The target is a cell division protein from Thermococcaceae.

Target sequence: MGKETSIVEKLELVIPGFHGYKKKELIREDDRLVRGKVADTLALARREMERALQRCAMVGCAQMVAIDNLRKKLMALESRVRHAEAGYRGYFDRVKFKEEELNRLLEYDAKMIELAEEILNEVKALNGQIANPQALGMAVLNLDDKLINFEEVLGKRMSFAAGE

Starting minibinder sequence: MNVDQAKKVFAAALRQSGDPDDTIITLIKAYVGAKEEESSPEEFEEFKANLRELLENEYGDSPEIAEFIEEFFG

Modelled complex:
Amino acid sequence: MGKETSIVEKLELVIPGFHGYKKKELIREDDRLVRGKVADTLALARREMERALQRCAMVGCAQMVAIDNLRKKLMALESRVRHAEAGYRGYFDRVKFKEEELNRLLEYDAKMIELAEEILNEVKALNGQIANPQALGMAVLNLDDKLINFEEVLGKRMSFAAGE
Amino acid sequence: MNVDQAKKVFAAALRQSGDPDDTIITLIKAYVGAKEEESSPEEFEEFKANLRELLENEYGDSPEIAEFIEEFFG
Repeated sequence: MGKETSIVEKLELVIPGFHGYKKKELIREDDRLVRGKVADTLALARREMERALQRCAMVGCAQMVAIDNLRKKLMALESRVRHAEAGYRGYFDRVKFKEEELNRLLEYDAKMIELAEEILNEVKALNGQIANPQALGMAVLNLDDKLINFEEVLGKRMSFAAGE
Repeated sequence: MNVDQAKKVFAAALRQSGDPDDTIITLIKAYVGAKEEESSPEEFEEFKANLRELLENEYGDSPEIAEFIEEFFG
């Protein structure tokens, strides 16, 4: 059993209706389903950031501006994921796909879903740290690192889908 | 937390923001939400009135912020 079969099984558990890029007529739909799941997870993280701003206002925490800047970065990534197909150059309109291309998509998709969940969990951790200045400072840096990692993977997937 | 403290944070955030209207609107929501949680109804209404006056004086020249103020505060 290949690594790709294990990835498909994992993605099917969290993405209702995902076909694993195995049905030619549904490859474009599978891309949309993955991006929807990722974007929805990032939207949950964005709402948690909004709660963090409110809690920071309540206690007078020192990181209000930094948290808002991270919220804006997160919001931009959410939008890029939802509208990523605008950067495709007919890649998903093709009738034939190489197995290695579809395996590369699976790997990017699994990584984006994993990183989106890590981002959500880091925002929740940040919320738990609002009243602790040193721990909050570390949580801000950790979240920024995860956003950078996510942006890198998203950029690679978009370049792949653009034929670059 | 009072309006003067919020004003200082708004000014600091605007110096660092590439999207100042979004920054102000987001922070207004955060501070109003925080004040509602920690205040009596009478204190909350007084805070909202004071905050609205400050926002109109400091940021009322922005069409987006002016529209938000009318929508959010009534």

All structures and binding effects described here are computed predictions, and experiments might show something different.

How does the binder mutant M1F/T23R/T26Q compare with the starting design?

It is predicted to be harmful, so the start remains the reference, the best design so far. In binder helix 2, Thr23 hydrogen-bonds to target Lys72 and Thr26 to target Arg71, while the binder's Met1 only grazes target Ala57. The mutant cannot be placed reliably on the target. An arginine near those positive side chains may be repelled, though the mutations' effects cannot be separated.

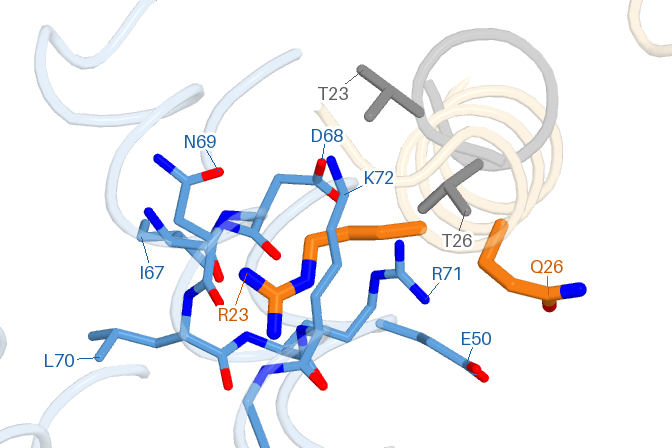
T23R/T26Q laid onto the reference pose near target Asp68, Arg71 and Lys72, with old side chains gray, new ones orange and target residues blue. Dashes in these pictures mark polar contacts in a single prediction; a bond that most other predictions lack is treated as absent in the text.

What does T26I do on its own?

This mutation is predicted to be harmful. Binder Thr26 both rests against target Arg71 and hydrogen-bonds to it, whereas the mutant has no dependable binding position. Isoleucine keeps the branched shape but lacks the hydroxyl, which suggests that the polar contact matters.

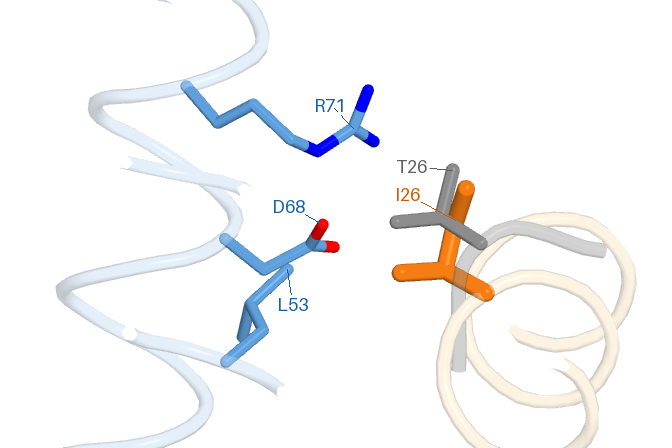
T26I beside target Leu53, Asp68 and Arg71.

How does A30L, in helix 2, fare?

The prediction is that it is harmful. Binder Ala30 sets its methyl group against target Leu53, and with leucine the complex becomes uncertain. Both side chains are hydrophobic, so a shortage of room is the likelier explanation.

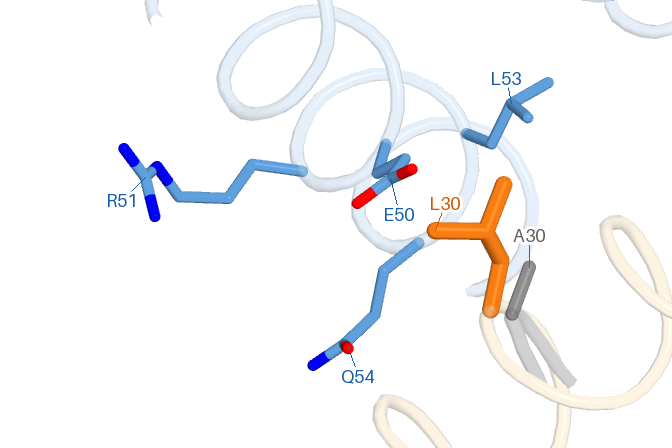
A30L overlaid on the reference pose, near target Glu50, Leu53 and Gln54.

What is the effect of V9I in helix 1?

It is predicted to be harmful. Binder Val9 makes a hydrophobic contact with target Met64, but no trustworthy arrangement emerges for isoleucine. The difference is a single carbon, so the fit here may already be snug.

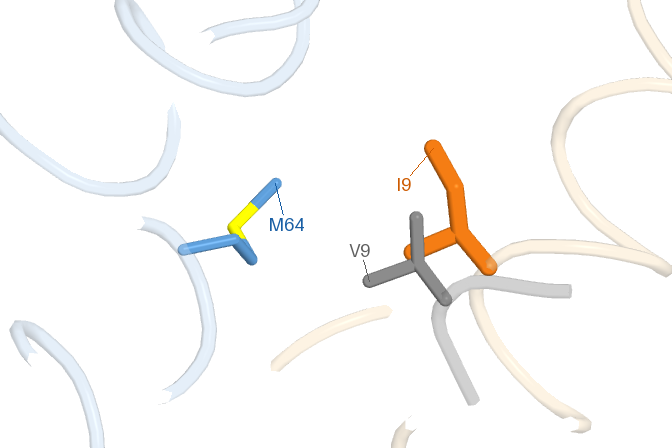
V9I next to target Met64.

Does Q16F, further along helix 1, change anything?

It is predicted to be harmless but no improvement, and the reference stays. Binder Gln16 lies against target Val65, while phenylalanine only brushes target Val65 and Asn69. The ring probably buries too little surface to profit from being hydrophobic.

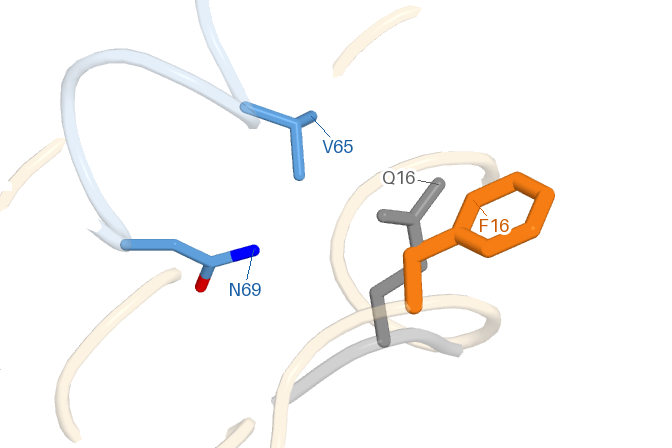
Q16F with target Val65 and Asn69.

What happens with A13I/D19G/E37R?

Together these are predicted to be harmful. In the reference, Ala13 in helix 1 skims target Val65, loop residue Asp19 skims target Lys72, and Glu37 in helix 2 leans on target Met58. The mutant's placement is unresolved. Crowding at position 13 or the loss of negative charge could contribute, but neither is isolated here.

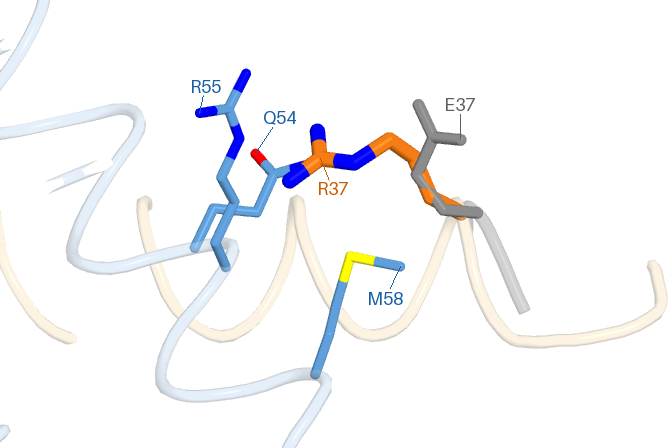
E37R laid onto the reference pose, with target Gln54, Arg55 and Met58.

How does G18P, in the loop between helices 1 and 2, compare?

It is predicted to be helpful, and this mutant becomes the reference. Binder Gly18 has no lasting target contact, and proline only lightly meets target Asn69. The larger changes are nearby: binder Gln16 gains a backbone hydrogen bond to target Asn69, and binder Asp22 settles against target Lys72, though it also nears the like charge of target Asp68. Gln16 gives up its packing on target Val65, and binder Ser17 its hydrogen bond to Lys72. Proline restricts the backbone far more than glycine, so it may hold the loop in a shape that suits its neighbours.

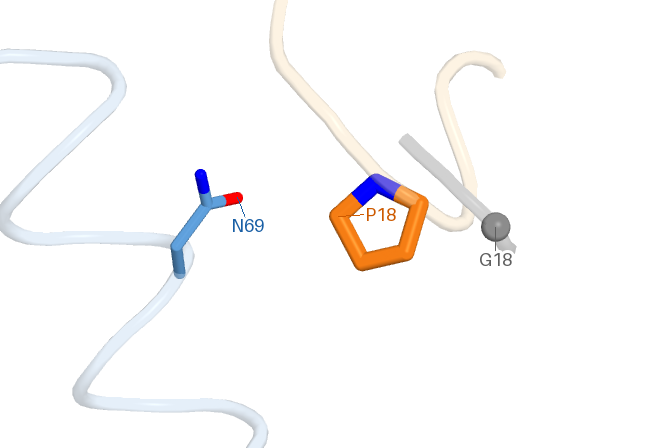
G18P near target Asn69.

With Pro18 in place, what does Q16W do?

The change is predicted to be neutral and is not kept. Tryptophan makes the same backbone hydrogen bond to target Asn69 as glutamine, while binder Thr26 stops packing against target Asp68. A bond made through the backbone plausibly explains why such different side chains are tolerated.

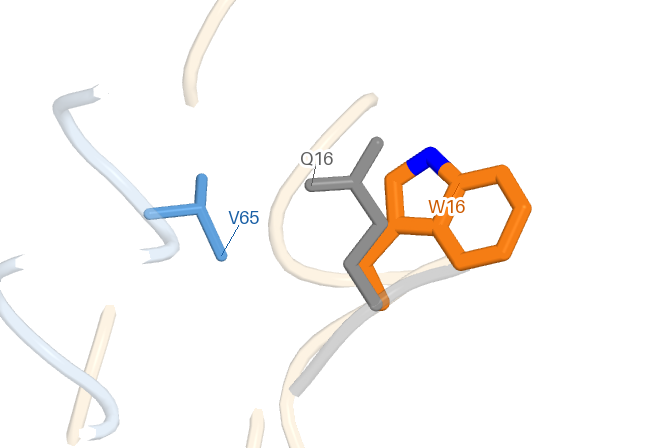
Q16W beside target Val65.

What follows from M1Y/D22Q/T23W?

This combination is predicted to be very harmful. In the reference, Met1 rests on target Ala57, Asp22 forms salt bridges with target Arg71 and Lys72, and Thr23 hydrogen-bonds to target Asp68 and Lys72. No reliable complex is found for the mutant. Removing a charge and inserting a bulky ring probably disrupts this polar network, though each mutation's share is unknown.

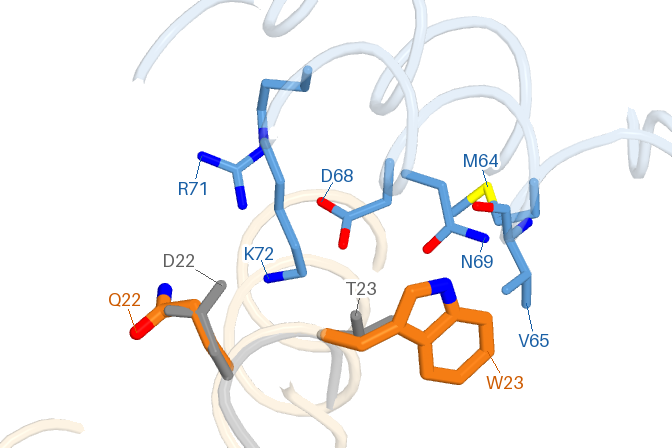
D22Q/T23W overlaid on the reference pose, near target Asp68, Arg71 and Lys72.

How does S17M/T23K/E37I fare?

It is predicted to be strongly harmful. Besides altering Thr23, it replaces the binder's loop residue Ser17, which lightly contacts target Val65, Asn69 and Lys72, and binder Glu37, which hydrogen-bonds to target Gln54 and lies on target Met58. Where the mutant sits is uncertain. Lysine may be repelled by target Lys72, and an isoleucine side chain cannot hydrogen-bond.

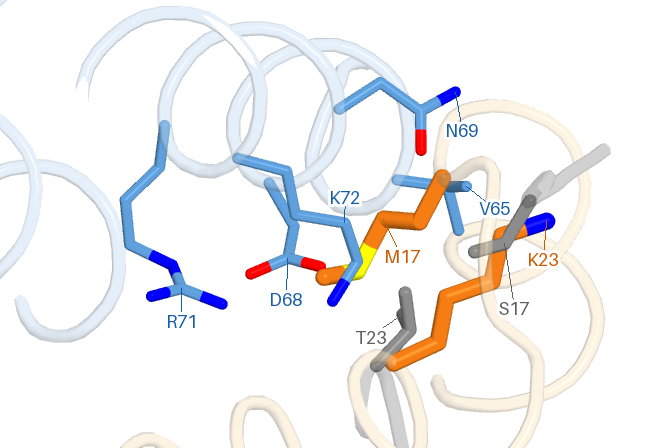
S17M/T23K laid onto the reference pose, with target Val65, Asp68, Asn69 and Lys72.

What is the result of A12K/Q16E/I28S?

The set is predicted to be helpful, and all three mutations enter the reference. In binder helix 1, Lys12 packs against target Val65, which alanine hardly reaches, and Glu16 keeps the backbone hydrogen bond to target Asn69. Position 28 in helix 2 has no steady target contact before or after. Its neighbour Leu27 gains packing against target Leu53 and Asp68, while binder Thr26 loses its packing on Asp68. Lysine's long hydrocarbon stem may cover Val65 better, but no single mutation can be credited.

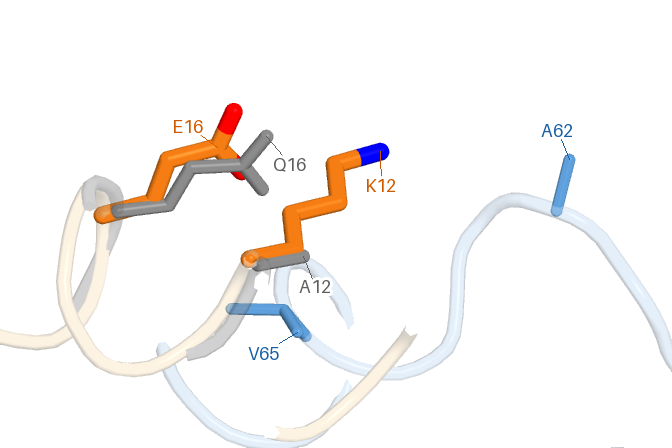
A12K/Q16E near target Ala62 and Val65.

How does L14Q/E38L/F72Y compare with this reference?

It is predicted to be very harmful. The binder adopts a different pose, in which Tyr72 of its helix 4 meets target Glu25. Binder Glu38, in helix 2, normally lies on target Met58, but leucine makes no steady contact there or elsewhere. Binder Leu14 and Phe72 do not engage the target in the reference, nor does Gln14 in the mutant, so more polar residues at those positions might act by disturbing the binder's fold.

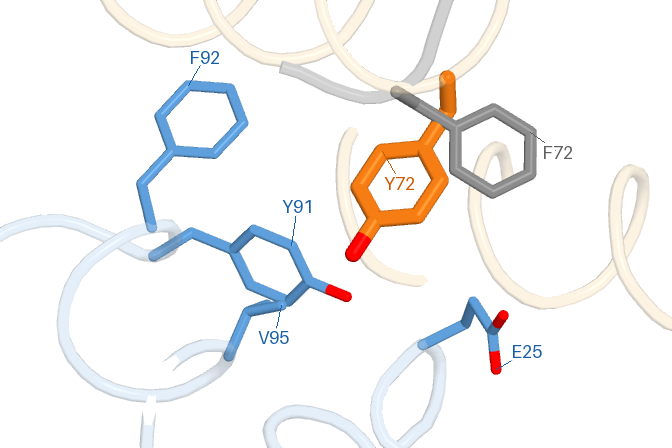
F72Y with the old binder laid onto the new pose, near target Glu25, Tyr91, Phe92 and Val95.

What does T23K do alone?

By itself it is predicted to be severely harmful. Binder Thr23 fits against target Asp68 and hydrogen-bonds to both it and target Lys72, whereas the lysine mutant finds no convincing position. Lysine could in principle pair with Asp68, but it is long and shares the charge of Lys72. The site seems to need a short polar residue, consistent with the earlier mutants carrying arginine, tryptophan or lysine here.

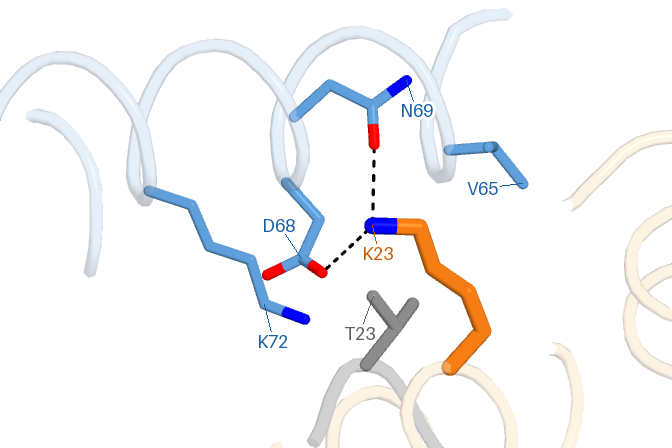
T23K among target Val65, Asp68, Asn69 and Lys72.

What about T26N/Y31L/E37Q, all in helix 2?

These mutations are predicted to be harmful. Binder Asn26 packs and hydrogen-bonds with target Asp68 in place of target Arg71. Binder Leu31 keeps tyrosine's contact with target Met64 but loses target Ala57, and binder Gln37 only grazes glutamate's partners, target Gln54 and Met58. A new hydrogen bond from binder Lys12 to the backbone of target Ala62 apparently does not make up for the thinner contacts.

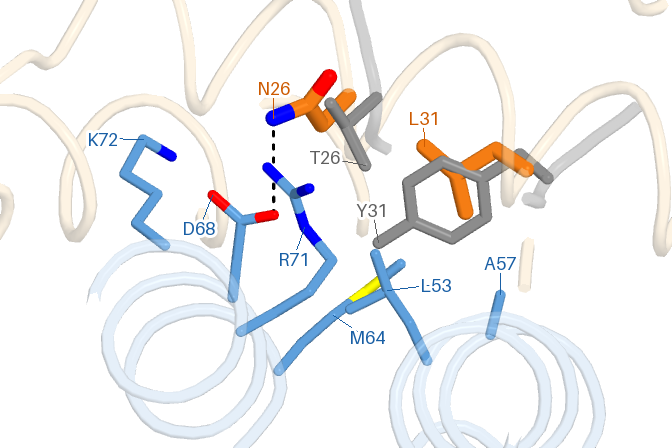
T26N/Y31L with target Ala57, Met64, Asp68 and Arg71.

How does A13I fare as a single mutation?

The prediction marks it as very harmful. Binder Ala13 makes only slight contact with target Val65, yet isoleucine leaves the complex poorly defined. A light contact need not mean spare room, and a branched side chain may crowd the target or the binder's own helices.

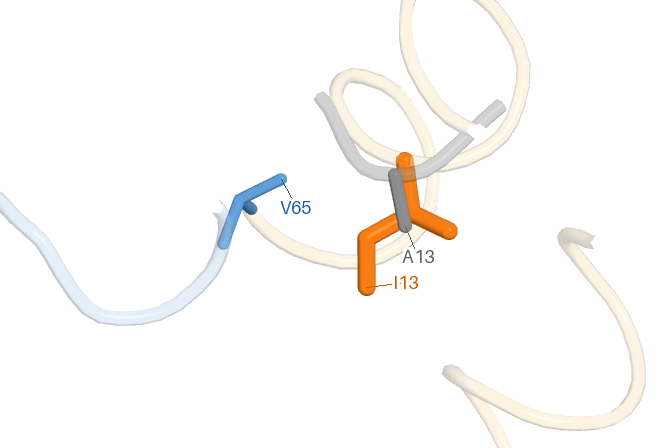
A13I next to target Val65.

What happens when E38L is made alone?

It is predicted to be highly harmful, even without L14Q and F72Y. Binder Glu38 rests on target Met58, and the mutant cannot be positioned with confidence. Leucine would seem a natural partner for methionine, so the contacts do not explain this result.

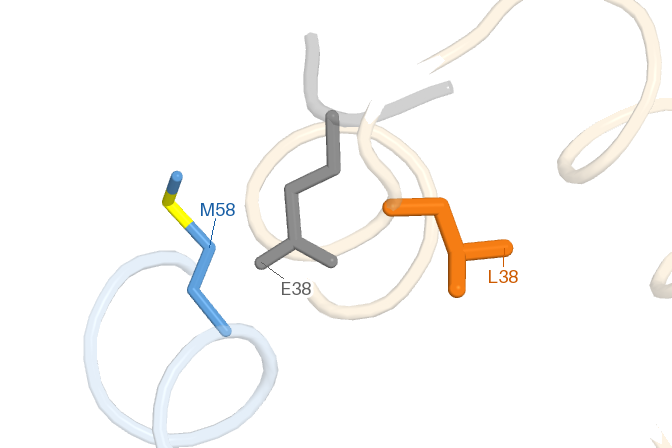
E38L overlaid on the reference pose, beside target Met58.

What is the effect of the loop mutation S17Q?

It is predicted to be very harmful. Binder Ser17 sits lightly among target Val65, Asn69 and Lys72. Glutamine packs against Val65, but neighbouring binder Glu16 loses its backbone hydrogen bond to Asn69. The longer side chain may shift the loop, costing more than its packing provides.

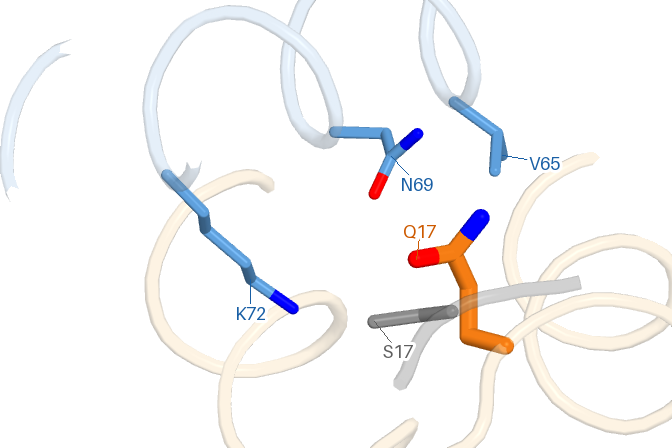
S17Q with target Val65, Asn69 and Lys72.

How does V9Y/L27V/E37Q turn out?

The combination is predicted to be strongly harmful. Binder Tyr9 keeps valine's contact with target Met64 and adds a hydrogen bond to the backbone of target Cys61, while binder Asp19 and Thr26 gain packing on target Lys72 and Asp68, respectively. However, shortening binder Leu27 loses target Leu53 and Asp68, leaving only Met64. Binder Gln37 scarcely reaches target Gln54 and Met58, and binder Ala34 parts from target Ala57. The losses along helix 2 seem to outweigh the gains.

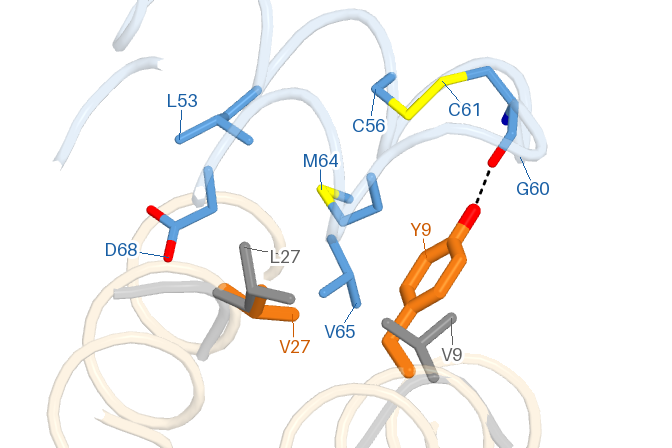
V9Y/L27V near target Leu53, Cys61, Met64 and Asp68.

What does K35A, in helix 2, do?

It is predicted to be helpful and joins the reference. Neither lysine nor alanine makes steady contact with the target here, so the contacts offer no explanation. Alanine favors helices and might steady the segment carrying binder Ala34, Glu37 and Glu38.

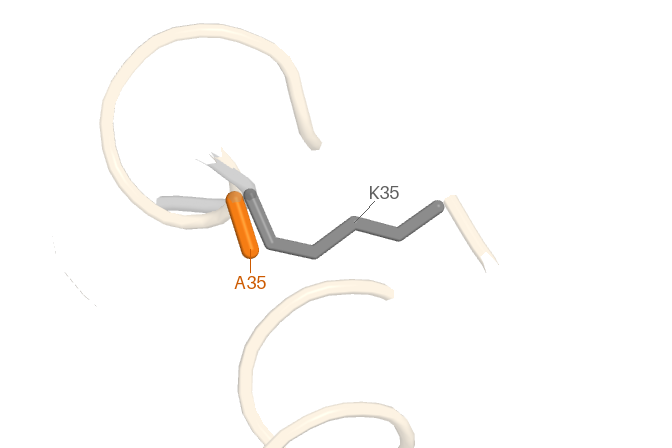
K35A, with no target residue close enough to be drawn.

The best design overall carries A12K/Q16E/G18P/I28S/K35A and is predicted to be far better than the start.

Its sequence: MNVDQAKKVFAKALRESPDPDDTIITLSKAYVGAAEEESSPEEFEEFKANLRELLENEYGDSPEIAEFIEEFFG

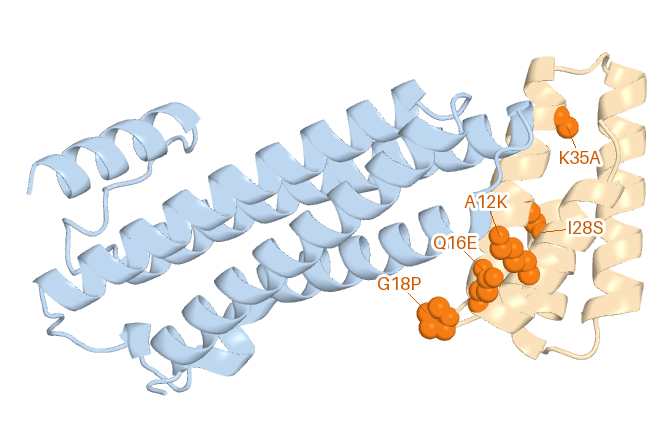
The whole final complex, with the target pale blue, the binder pale orange and the side chains that differ from the start as orange spheres.

Against this target, the predictions favor a binder whose helix 2 carries most of the interface. One end is polar, with an acidic residue at position 22 for target Arg71 and Lys72, and short hydroxyl-bearing threonines at 23 and 26 for the target's Asp68, Arg71 and Lys72. The middle is hydrophobic and closely fitted: binder Leu27 and Tyr31 supply reach, Ala30 and Ala34 stay small, and with Val9 from helix 1 they cover target Leu53, Ala57, Met58 and Met64. At the far end, the backbone of binder Gly33 hydrogen-bonds to target Gln54, as does binder Glu37, and the glutamates at 37 and 38 lie against target Met58.

Around this core, the predictions favor proline at binder position 18, alanine at 35, and Lys12, Glu16 and Ser28 as a group, with position 16 accepting varied side chains. They disfavor larger residues at 9, 13, 17, 23 and 30, a positive charge at 23, isoleucine at 26 and leucine at 38. Shrinking Leu27 or Tyr31 and replacing Asp22 or Glu37 also look unfavorable, although that evidence comes only from combined mutations.